The target is a TerD domain-containing protein, or possibly one domain of it. The site lies mainly on its loops and combines exposed nonpolar side chains with charged residues.

Target sequence: MSGLNSGLNKGLGRVEVTLRWDPAPIGAPAHDLDIVAGVFTADEPYGAPVQLVHFGSRSPDGTITLHRDSRTGQGFGYDEAMTLELDRLAPRYARVVVGVAIQQGGGRLAFGDIANTGIRVREGYTDLLVHDFADVPDALAATVVEFTRDGAEGWAYRPISHGYDADPQTFATLLGSARP

The starting design, a 68-residue minibinder with three helices: MTAEELIERYLEVLRERYAGNPVWLRAYAAAVEKAKTPEARERLAREIEAYLEGYRRDREEREREERQ

Backbone model:
């Protein structure tokens, strides 16, 4: 073990991503946001994802799961959470990108139109990243963080904040293109 | 509170929350304008009341969680 690693950037095991936002005010279209994750192989880390996770689903091997929580249904308290069990991913997977997309069914809706958005990336009780999307106010979707590993080395993370003018389906195909 | 009082109170809340982005004030004003009958205004008032109560509960819960 090289040096003291109090930040857990090396050898990440299980990561929790939580997303919150305030619901649409009366008179406005509904606000519906989703966490999206793409899984990539070592051979094509920036290409098309080999697994794509969103909308209350989990990856085929169960290592990445998504849950939507609402205490009031249509009101306040919307939280969406994604669990990434990175240490259980098969050795061929070398990159995971996590982002957020805003549903566009009620017309154009960008991060700057939504109150109190926030996303938190944690391992245990350690915050790895907290982000409020203030840097991408005109974006309809944005990447947040990438997780990478090189061979047998443990998983590390890096913030990547790239905004996109894309609906959720299109954004899902673009996850691999975000670069540090 | 009367329907008109709730309509005005919610407008004040929106002005405070969206001071930097007034698009939702305009959307709300349009919703108020469309609610022309007493029955429609009462329905709007009940929506506002539910929304304000939800907001209050959510903020109190978030603040309590952050102190823990």
């Amino acid at each position: 073990m090289s040096g003291l690693n109090s930040g857990l950037n090396k050898g990440l095991g299980r990561v929790e991503v939580t997303l919150r936002w305030d619901p649409a005010p009366i008179g406005a279209p509904a606000h519906d946001l989703d966490i999206v994750a793409g899984v990539f192989t070592a051979d094509e880390p920036y290409g098309a994802p080999v697994q794509l996770v969103h909308f209350g689903s989990r990856s085929p091997d169960g290592t990445i799961t998504l849950h939507r929580d609402s205490r009031t249904g249509q009101g306040f308290g919307y939280d969406e959470a994604m669990t990434l069990e990175l240490d259980r991913l098969a050795p061929r997977y070398a990159r995971v990108v996590v982002g957020v997309a805003i549903q566009q069914g009620g017309g154009r809706l960008a991060f700057g139109d939504i109150a109190n958005t926030g996303i938190r990336v944690r391992e245990g009780y350690t915050d790895l990243l907290v982000h409020d999307f203030a840097d991408v106010p005109d974006a309809l979707a944005a990447t947040v963080v990438e997780f990478t590993r090189d061979g047998a080395e443990g998983w590390a993370y890096r913030p990547i904040s790239h905004g996109y003018d894309a609906d959720p389906q299109t954004f899902a195909t673009l996850l691999g293109s975000a670069r540090p | 509170m009367t329907a008109e009082e709730l309509i005005e109170r919610y407008l004040e809340v929106l002005r405070e929350r969206y001071a930097g982005n007034p698009v939702w004030l305009r959307a709300y004003a349009a919703a108020v304008e469309k609610a022309k009958t007493p029955e429609a205004r009462e329905r709007l008032a009940r929506e506002i009341e539910a929304y304000l109560e939800g907001y209050r509960r959510d903020r109190e819960e978030r603040e309590r969680e952050e102190r823990q």

Initially, binder Tyr10, Tyr18, Trp24, Ile48, Tyr51 and Tyr55 cover a patch that includes target Pro25, Ile26 and Phe76, while binder Arg17 and Glu61 form salt bridges to target Asp22 and Arg71. Structures and effects on binding are all computed, reflecting a prediction model's judgement of the interface rather than measurement. Each step mutates the best design so far, called the baseline, and is compared with it.

## Step 1: R17Y, E47R, R59N

Binder Arg17, in helix 1, pairs with target Asp22. In helix 3, Glu47 grazes target Ile26, and Arg59 grazes target Asp22 and Asn116. Predicted binding is far weaker after the three mutations. The model cannot place the binder confidently, so there are no reliable contacts to assign the loss to any one of them.

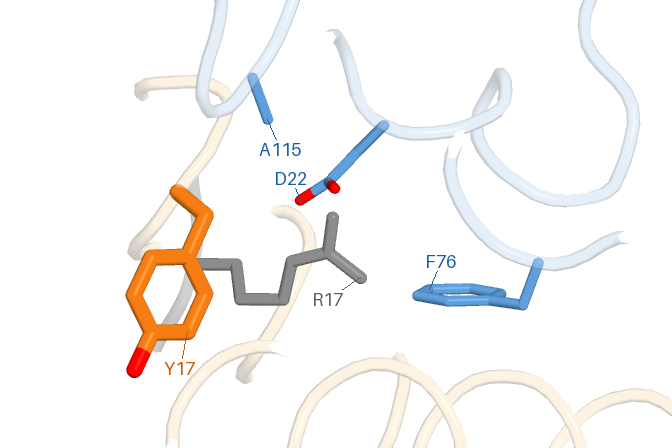
R17Y near target Asp22, Phe76 and Ala115, with the old side chain gray, the new one orange and target residues blue. Each close-up shows one of several predicted models, with close polar atoms joined by dashes; a bond that most other predictions lack is treated as absent in the text.

## Step 2: Y18H, D58Q, R59M

Binder Tyr18 rests on target Pro25 and Ala115. Asp58 touches target Phe76 and hydrogen-bonds to the Gly77 backbone, close to the like-charged Asp22, while Arg59 is peripheral. This variant ranks far lower and has no dependable pose. Shrinking the ring at 18 may cost packing, but the three effects cannot be separated.

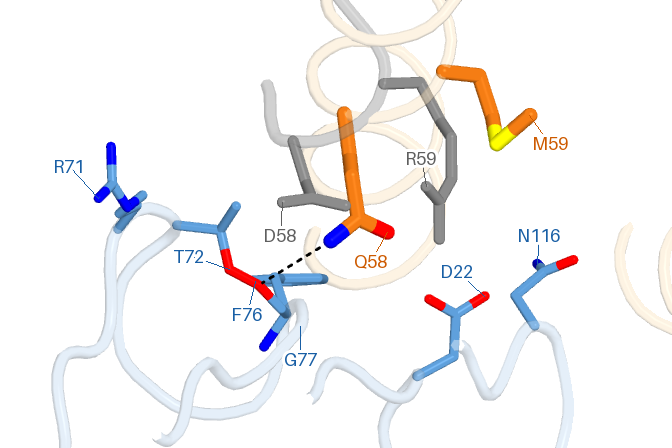
D58Q and R59M near target Asp22, Phe76, Gly77 and Asn116.

## Step 3: R17L

This mutation removes the charge that binder Arg17 offers target Asp22. Predicted binding is essentially unchanged, and the baseline stays. Leu17 makes no lasting contact, and binder Tyr10 loses target Ile26, but binder Tyr18 moves from target Pro25 to hydrogen-bond with Asp22. The salt bridge seems dispensable, perhaps because this neighbour compensates.

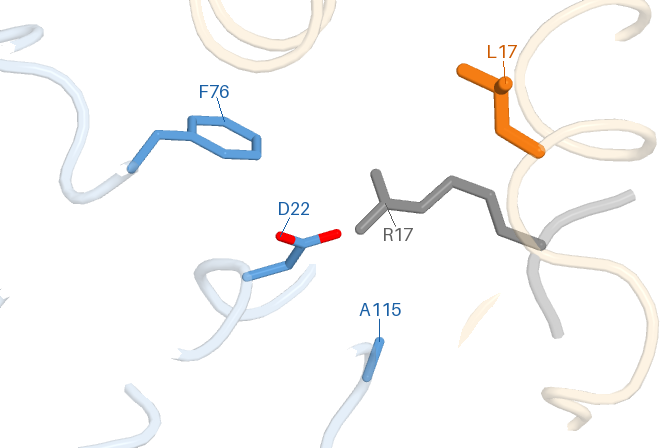
R17L with target Asp22, Phe76 and Ala115.

## Step 4: R17K, N21A, E47F

Besides the Arg17 salt bridge and the light Glu47 contact, this step alters binder Asn21, a loop residue that hydrogen-bonds to target Asp113 and the Gly112 backbone. The result is a large predicted loss. In a different pose, Lys17 keeps the bridge, Phe47 lies against target Ile26 and Gln74, and Ala21 has no stable contact. Losing the loop's hydrogen bonds or adding bulk at 47 could be responsible.

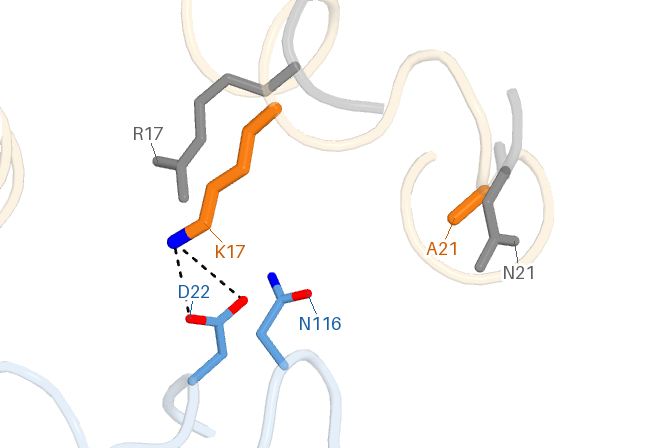
R17K and N21A near target Asp22 and Asn116, with the old binder laid onto the new pose.

## Step 5: Y10L, Y28V, R62N

Binder Tyr10 packs against target Ile26 and hydrogen-bonds to its backbone. Tyr28, in helix 2, only brushes Ile26, and Arg62 brushes target Arg20. By the model, the variant is much less likely to bind. No reliable placement emerges; replacing two aromatic rings with smaller side chains may undermine the surface facing Ile26.

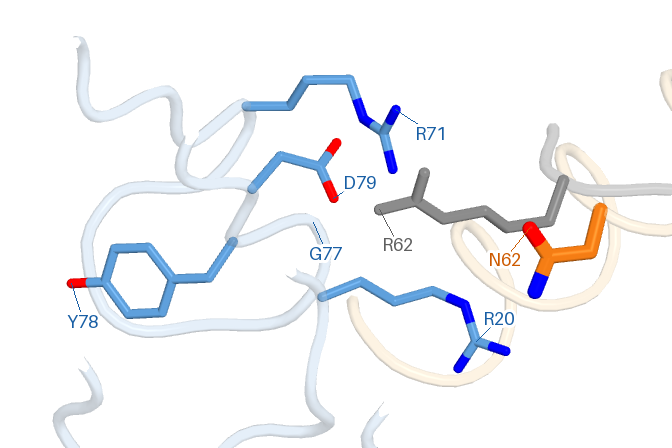
R62N near target Arg20, Arg71 and Asp79, with the variant laid onto the earlier design's pose.

## Step 6: Y10K

Here binder Tyr10, which contacts target Ile26, is mutated alone. The design ranks far lower, again with an uncertain pose. A charged lysine probably suits this nonpolar setting poorly. Since step 3 loses the Tyr10 contacts without penalty, the ring may also matter for the binder's own packing.

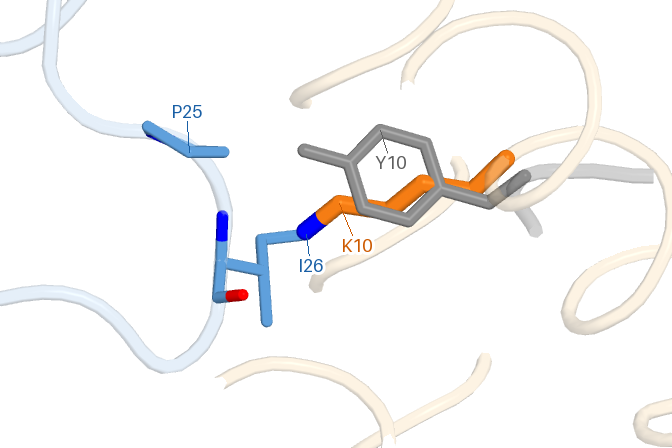
Y10K beside target Pro25 and Ile26, with the variant laid onto the earlier design's pose.

## Step 7: Y55K

Binder Tyr55, in helix 3, lies against target Phe76. With lysine there, the design is expected to be a much weaker binder. The model finds no convincing arrangement, plausibly because a flexible, charged side chain gives poor cover to the phenyl ring.

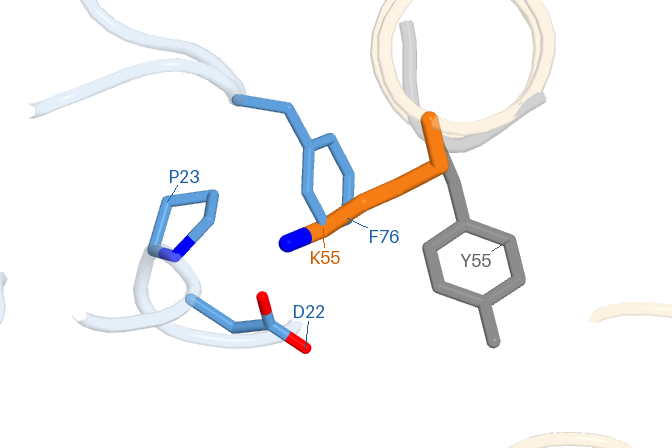
Y55K near target Asp22, Pro23 and Phe76, with the variant laid onto the earlier design's pose.

## Step 8: R57A

Binder Arg57, also in helix 3, has no persistent contact with the target. Replacing it gives a predicted gain, and R57A enters the baseline. Ala57 makes no contact either, although binder Ala31 now packs against target Ile26. The contacts do not explain the gain well, and the effect is probably indirect.

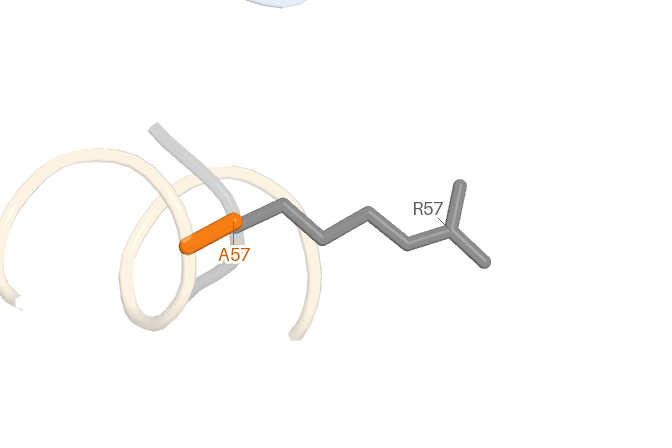
R57A, with no target residue close enough to be drawn.

## Step 9: R17K

In the new baseline, binder Arg17 both touches and pairs with target Asp22. Lysine ranks about level and is not adopted. It preserves the salt bridge and reaches target Phe76, while binder Tyr18 loses target Ala115. This tolerance suggests that the loss in step 4 involves N21A or E47F, though the baselines differ.

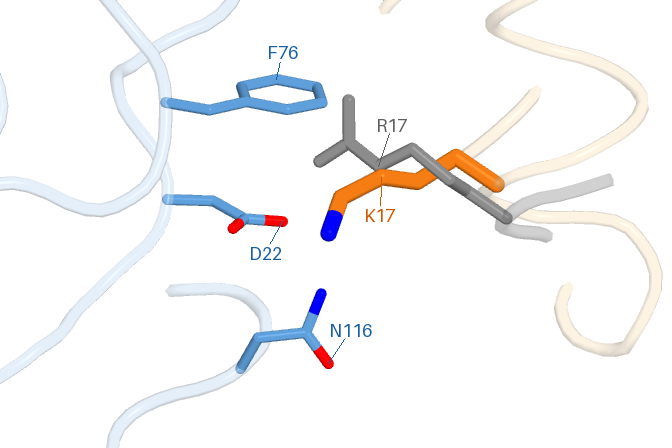
R17K with target Asp22, Phe76 and Asn116, with the old binder laid onto the new pose.

## Step 10: A30D, A31L, Y51F

In helix 2, binder Ala30 skims target Gly27 and Ala31 meets target Ile26; in helix 3, Tyr51 sits on target Phe76. Predicted binding becomes far weaker. Yet Leu31 retains Ile26, Phe51 touches both Ile26 and Phe76, and binder Tyr18 and Trp24 gain contacts, while Asp30 makes no steady one. These contacts leave the loss unexplained, although crowding at 31 is one possibility.

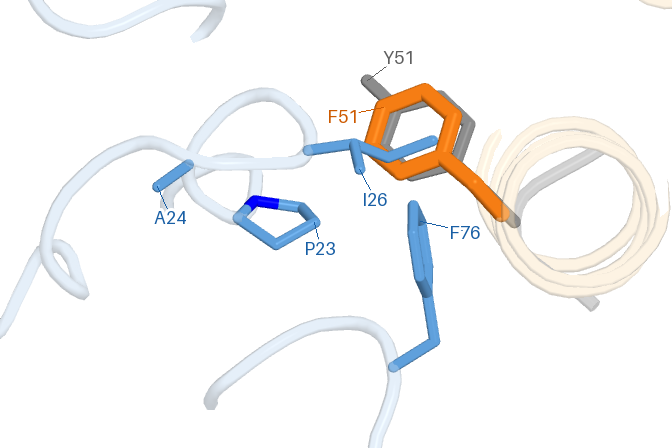
Y51F with target Pro23, Ala24, Ile26 and Phe76.

## Step 11: W24Q, Y28H, A31P

All three mutations fall in helix 2. In this baseline, binder Trp24 no longer holds a steady contact, Tyr28 grazes target Ile26, and Ala31 packs against it. The variant is more likely to bind, by the model, and becomes the baseline.

The pose shifts. Gln24 hydrogen-bonds to the target Asp113 backbone and touches Ala115, His28 rests on target Pro25, and Pro31 keeps Ile26. Binder Asp58 also gains packing against target Gly77. Smaller side chains at 24 and 28 may let the helix settle against the target loops, but the credit belongs to the set.

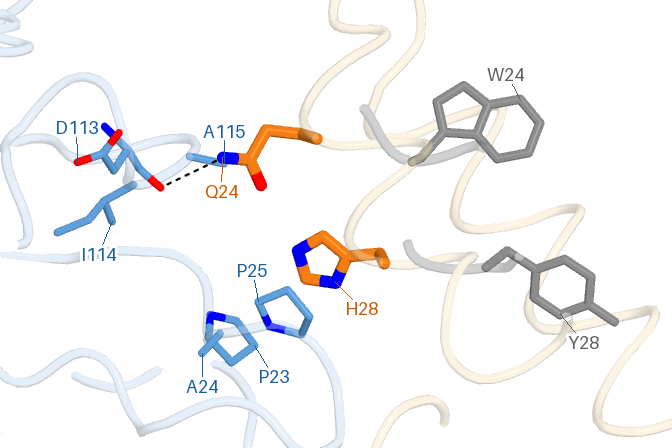
Y28H and W24Q near target Pro25, Asp113 and Ala115, with the old binder laid onto the new pose.

## Step 12: E47R

Binder Glu47 now packs against target Ile26. Reversing its charge leaves predicted binding about the same, so glutamate stays. Arg47 keeps the contact, although binder Asp58 loses target Gly77. The contact probably uses the nonpolar stem that both side chains share.

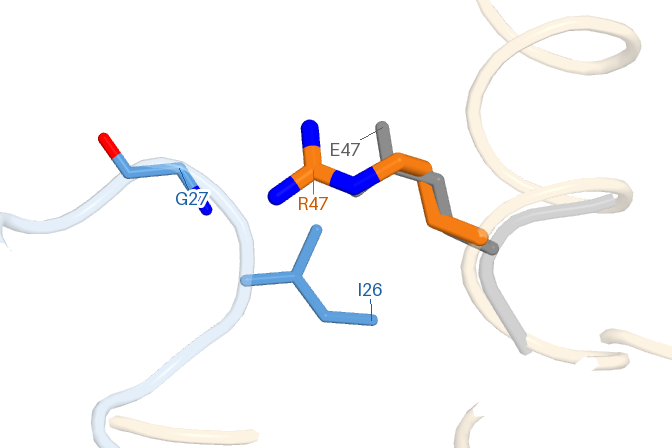
E47R beside target Ile26 and Gly27.

## Step 13: A50L, Y51H, A57E

Along helix 3, binder Ala50 lightly touches target Gln74, Tyr51 covers target Pro23 and Phe76, and Ala57 is free. There is no clear predicted gain or loss, and the baseline stands. His51 keeps Pro23 and exchanges Phe76 for Ile26. Leu50 still only grazes Gln74, and Glu57 skims target Arg71 and Thr72. A smaller ring appears acceptable at 51, at least in this combination.

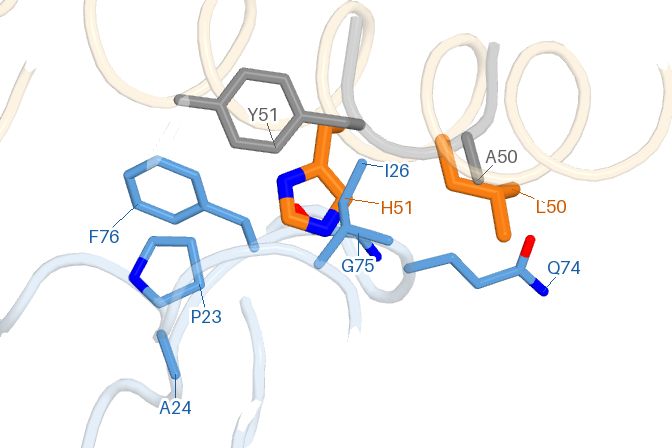
Y51H and A50L near target Pro23, Ile26, Gln74 and Phe76.

## Step 14: A57Y

Binder Ala57, which does not engage the target, becomes tyrosine. The variant ranks alongside the baseline and is not kept. Tyr57 reaches target Arg71, but this contact at the rim seems to add little. Its tolerance also argues against small size alone explaining step 8.

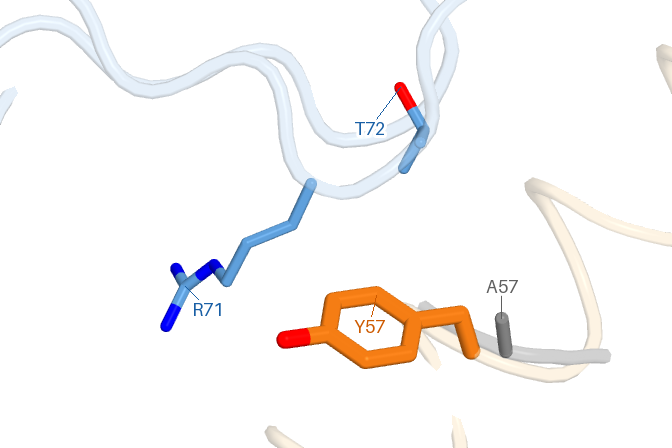
A57Y with target Arg71 and Thr72.

## Step 15: Q24V, A27L, P31F

Binder Gln24 bonds to the target Asp113 backbone and touches Ala115, Ala27 brushes target Pro25, and Pro31 sits on target Ile26. The predicted loss is large. Leu27 packs against Pro25 and Phe31 spreads over target Pro25 to Ala28, but Val24 cannot form the hydrogen bond and hardly reaches Ala115. The extra nonpolar contact may fail to repay that bond, or the bulk may hinder a close fit.

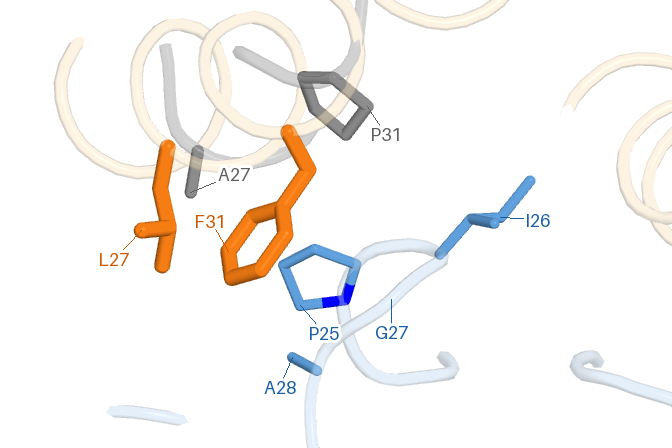
P31F and A27L with target Pro25, Ile26, Gly27 and Ala28.

## Step 16: D58S

Binder Asp58 lies against target Phe76 and Gly77. Serine makes little difference to predicted binding and is not carried forward. Ser58 still touches Phe76 and hydrogen-bonds to its backbone, suggesting that a small polar residue suffices without a charge.

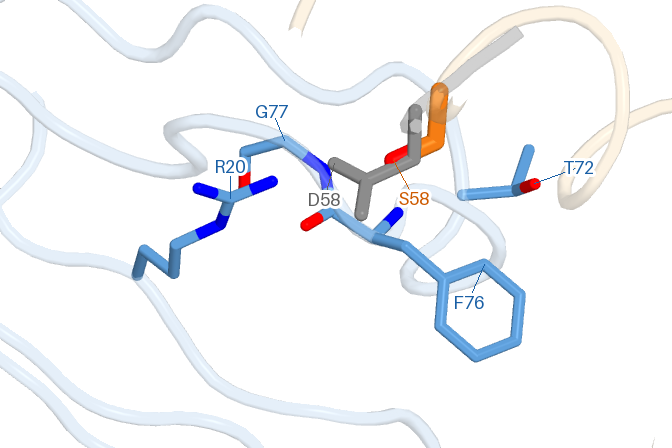
D58S with target Arg20, Thr72, Phe76 and Gly77.

## Step 17: H28L, G54N, Y55L

Binder His28 contacts target Pro25, Gly54 lies lightly against target Thr72, Gln74 and Phe76, and Tyr55 packs against Phe76. The variant is expected to be a weaker binder. Both leucines keep their predecessors' partners and Asn54 remains marginal, but binder Gln24 loses its bond to the target Asp113 backbone. That lost bond may account for part of the decline.

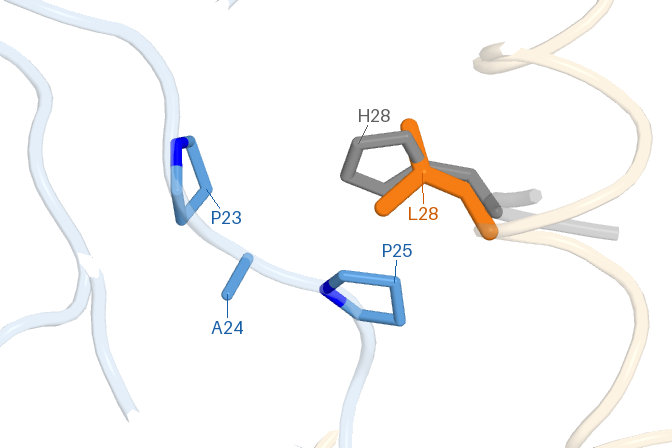
H28L with target Pro23, Ala24 and Pro25.

## Step 18: Y55L

This step isolates the mutation of binder Tyr55, which faces target Phe76. The ranking holds steady, and the baseline is retained. Leu55 maintains the contact, so, given the result with lysine, the position appears to need nonpolar character rather than a ring. The decline in step 17 therefore probably involves H28L, G54N or both.

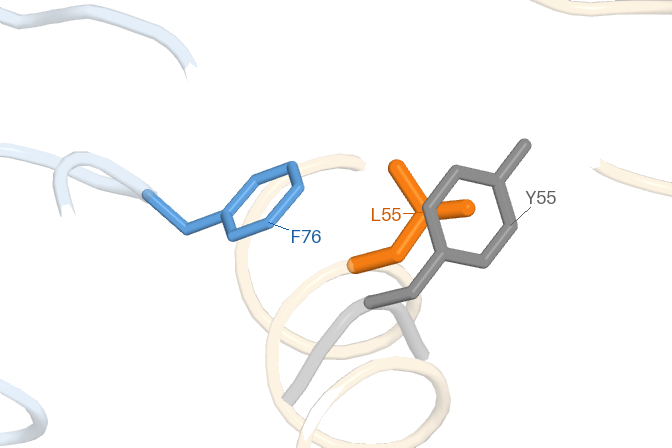
Y55L against target Phe76.

## The resulting design

The best design comes from step 11 and carries W24Q, Y28H, A31P and R57A. It ranks far above the start, with a confidently predicted interface.

Final sequence: MTAEELIERYLEVLRERYAGNPVQLRAHAAPVEKAKTPEARERLAREIEAYLEGYRADREEREREERQ

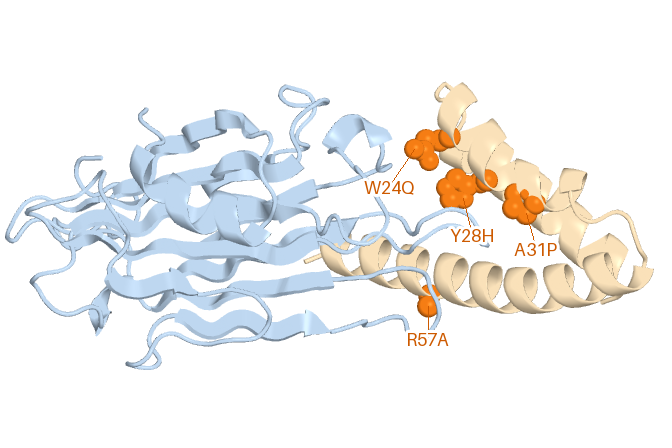
The whole final complex, with the target pale blue, the binder pale orange and side chains that differ from the start as orange spheres.

The predictions favor close, largely nonpolar cover of two target features. One is the Pro25 and Ile26 loop, met by binder Tyr10, His28, Pro31, Leu44 and Glu47. The other is Phe76, met chiefly by Tyr51, Tyr55 and Asp58. The favored pattern keeps tyrosine at 10, a ring at 51, tyrosine or leucine at 55 and a small polar residue at 58. Glutamine at 24 supplies a hydrogen bond to the target Asp113 backbone, which is lost in two lower-ranking variants, though never tested alone.

Around this core, binder Arg17 and Tyr18 engage target Asp22, while Glu61 and Glu65 pair with target Arg71 and Arg20. Positions 17 and 47 tolerate changes of charge, and 57 ranks higher with alanine than with arginine. The predictions argue most directly against lysine at 10 or 55. Less certainly, they disfavor bulky residues at 31, which appear only in sets with large predicted losses despite added contacts.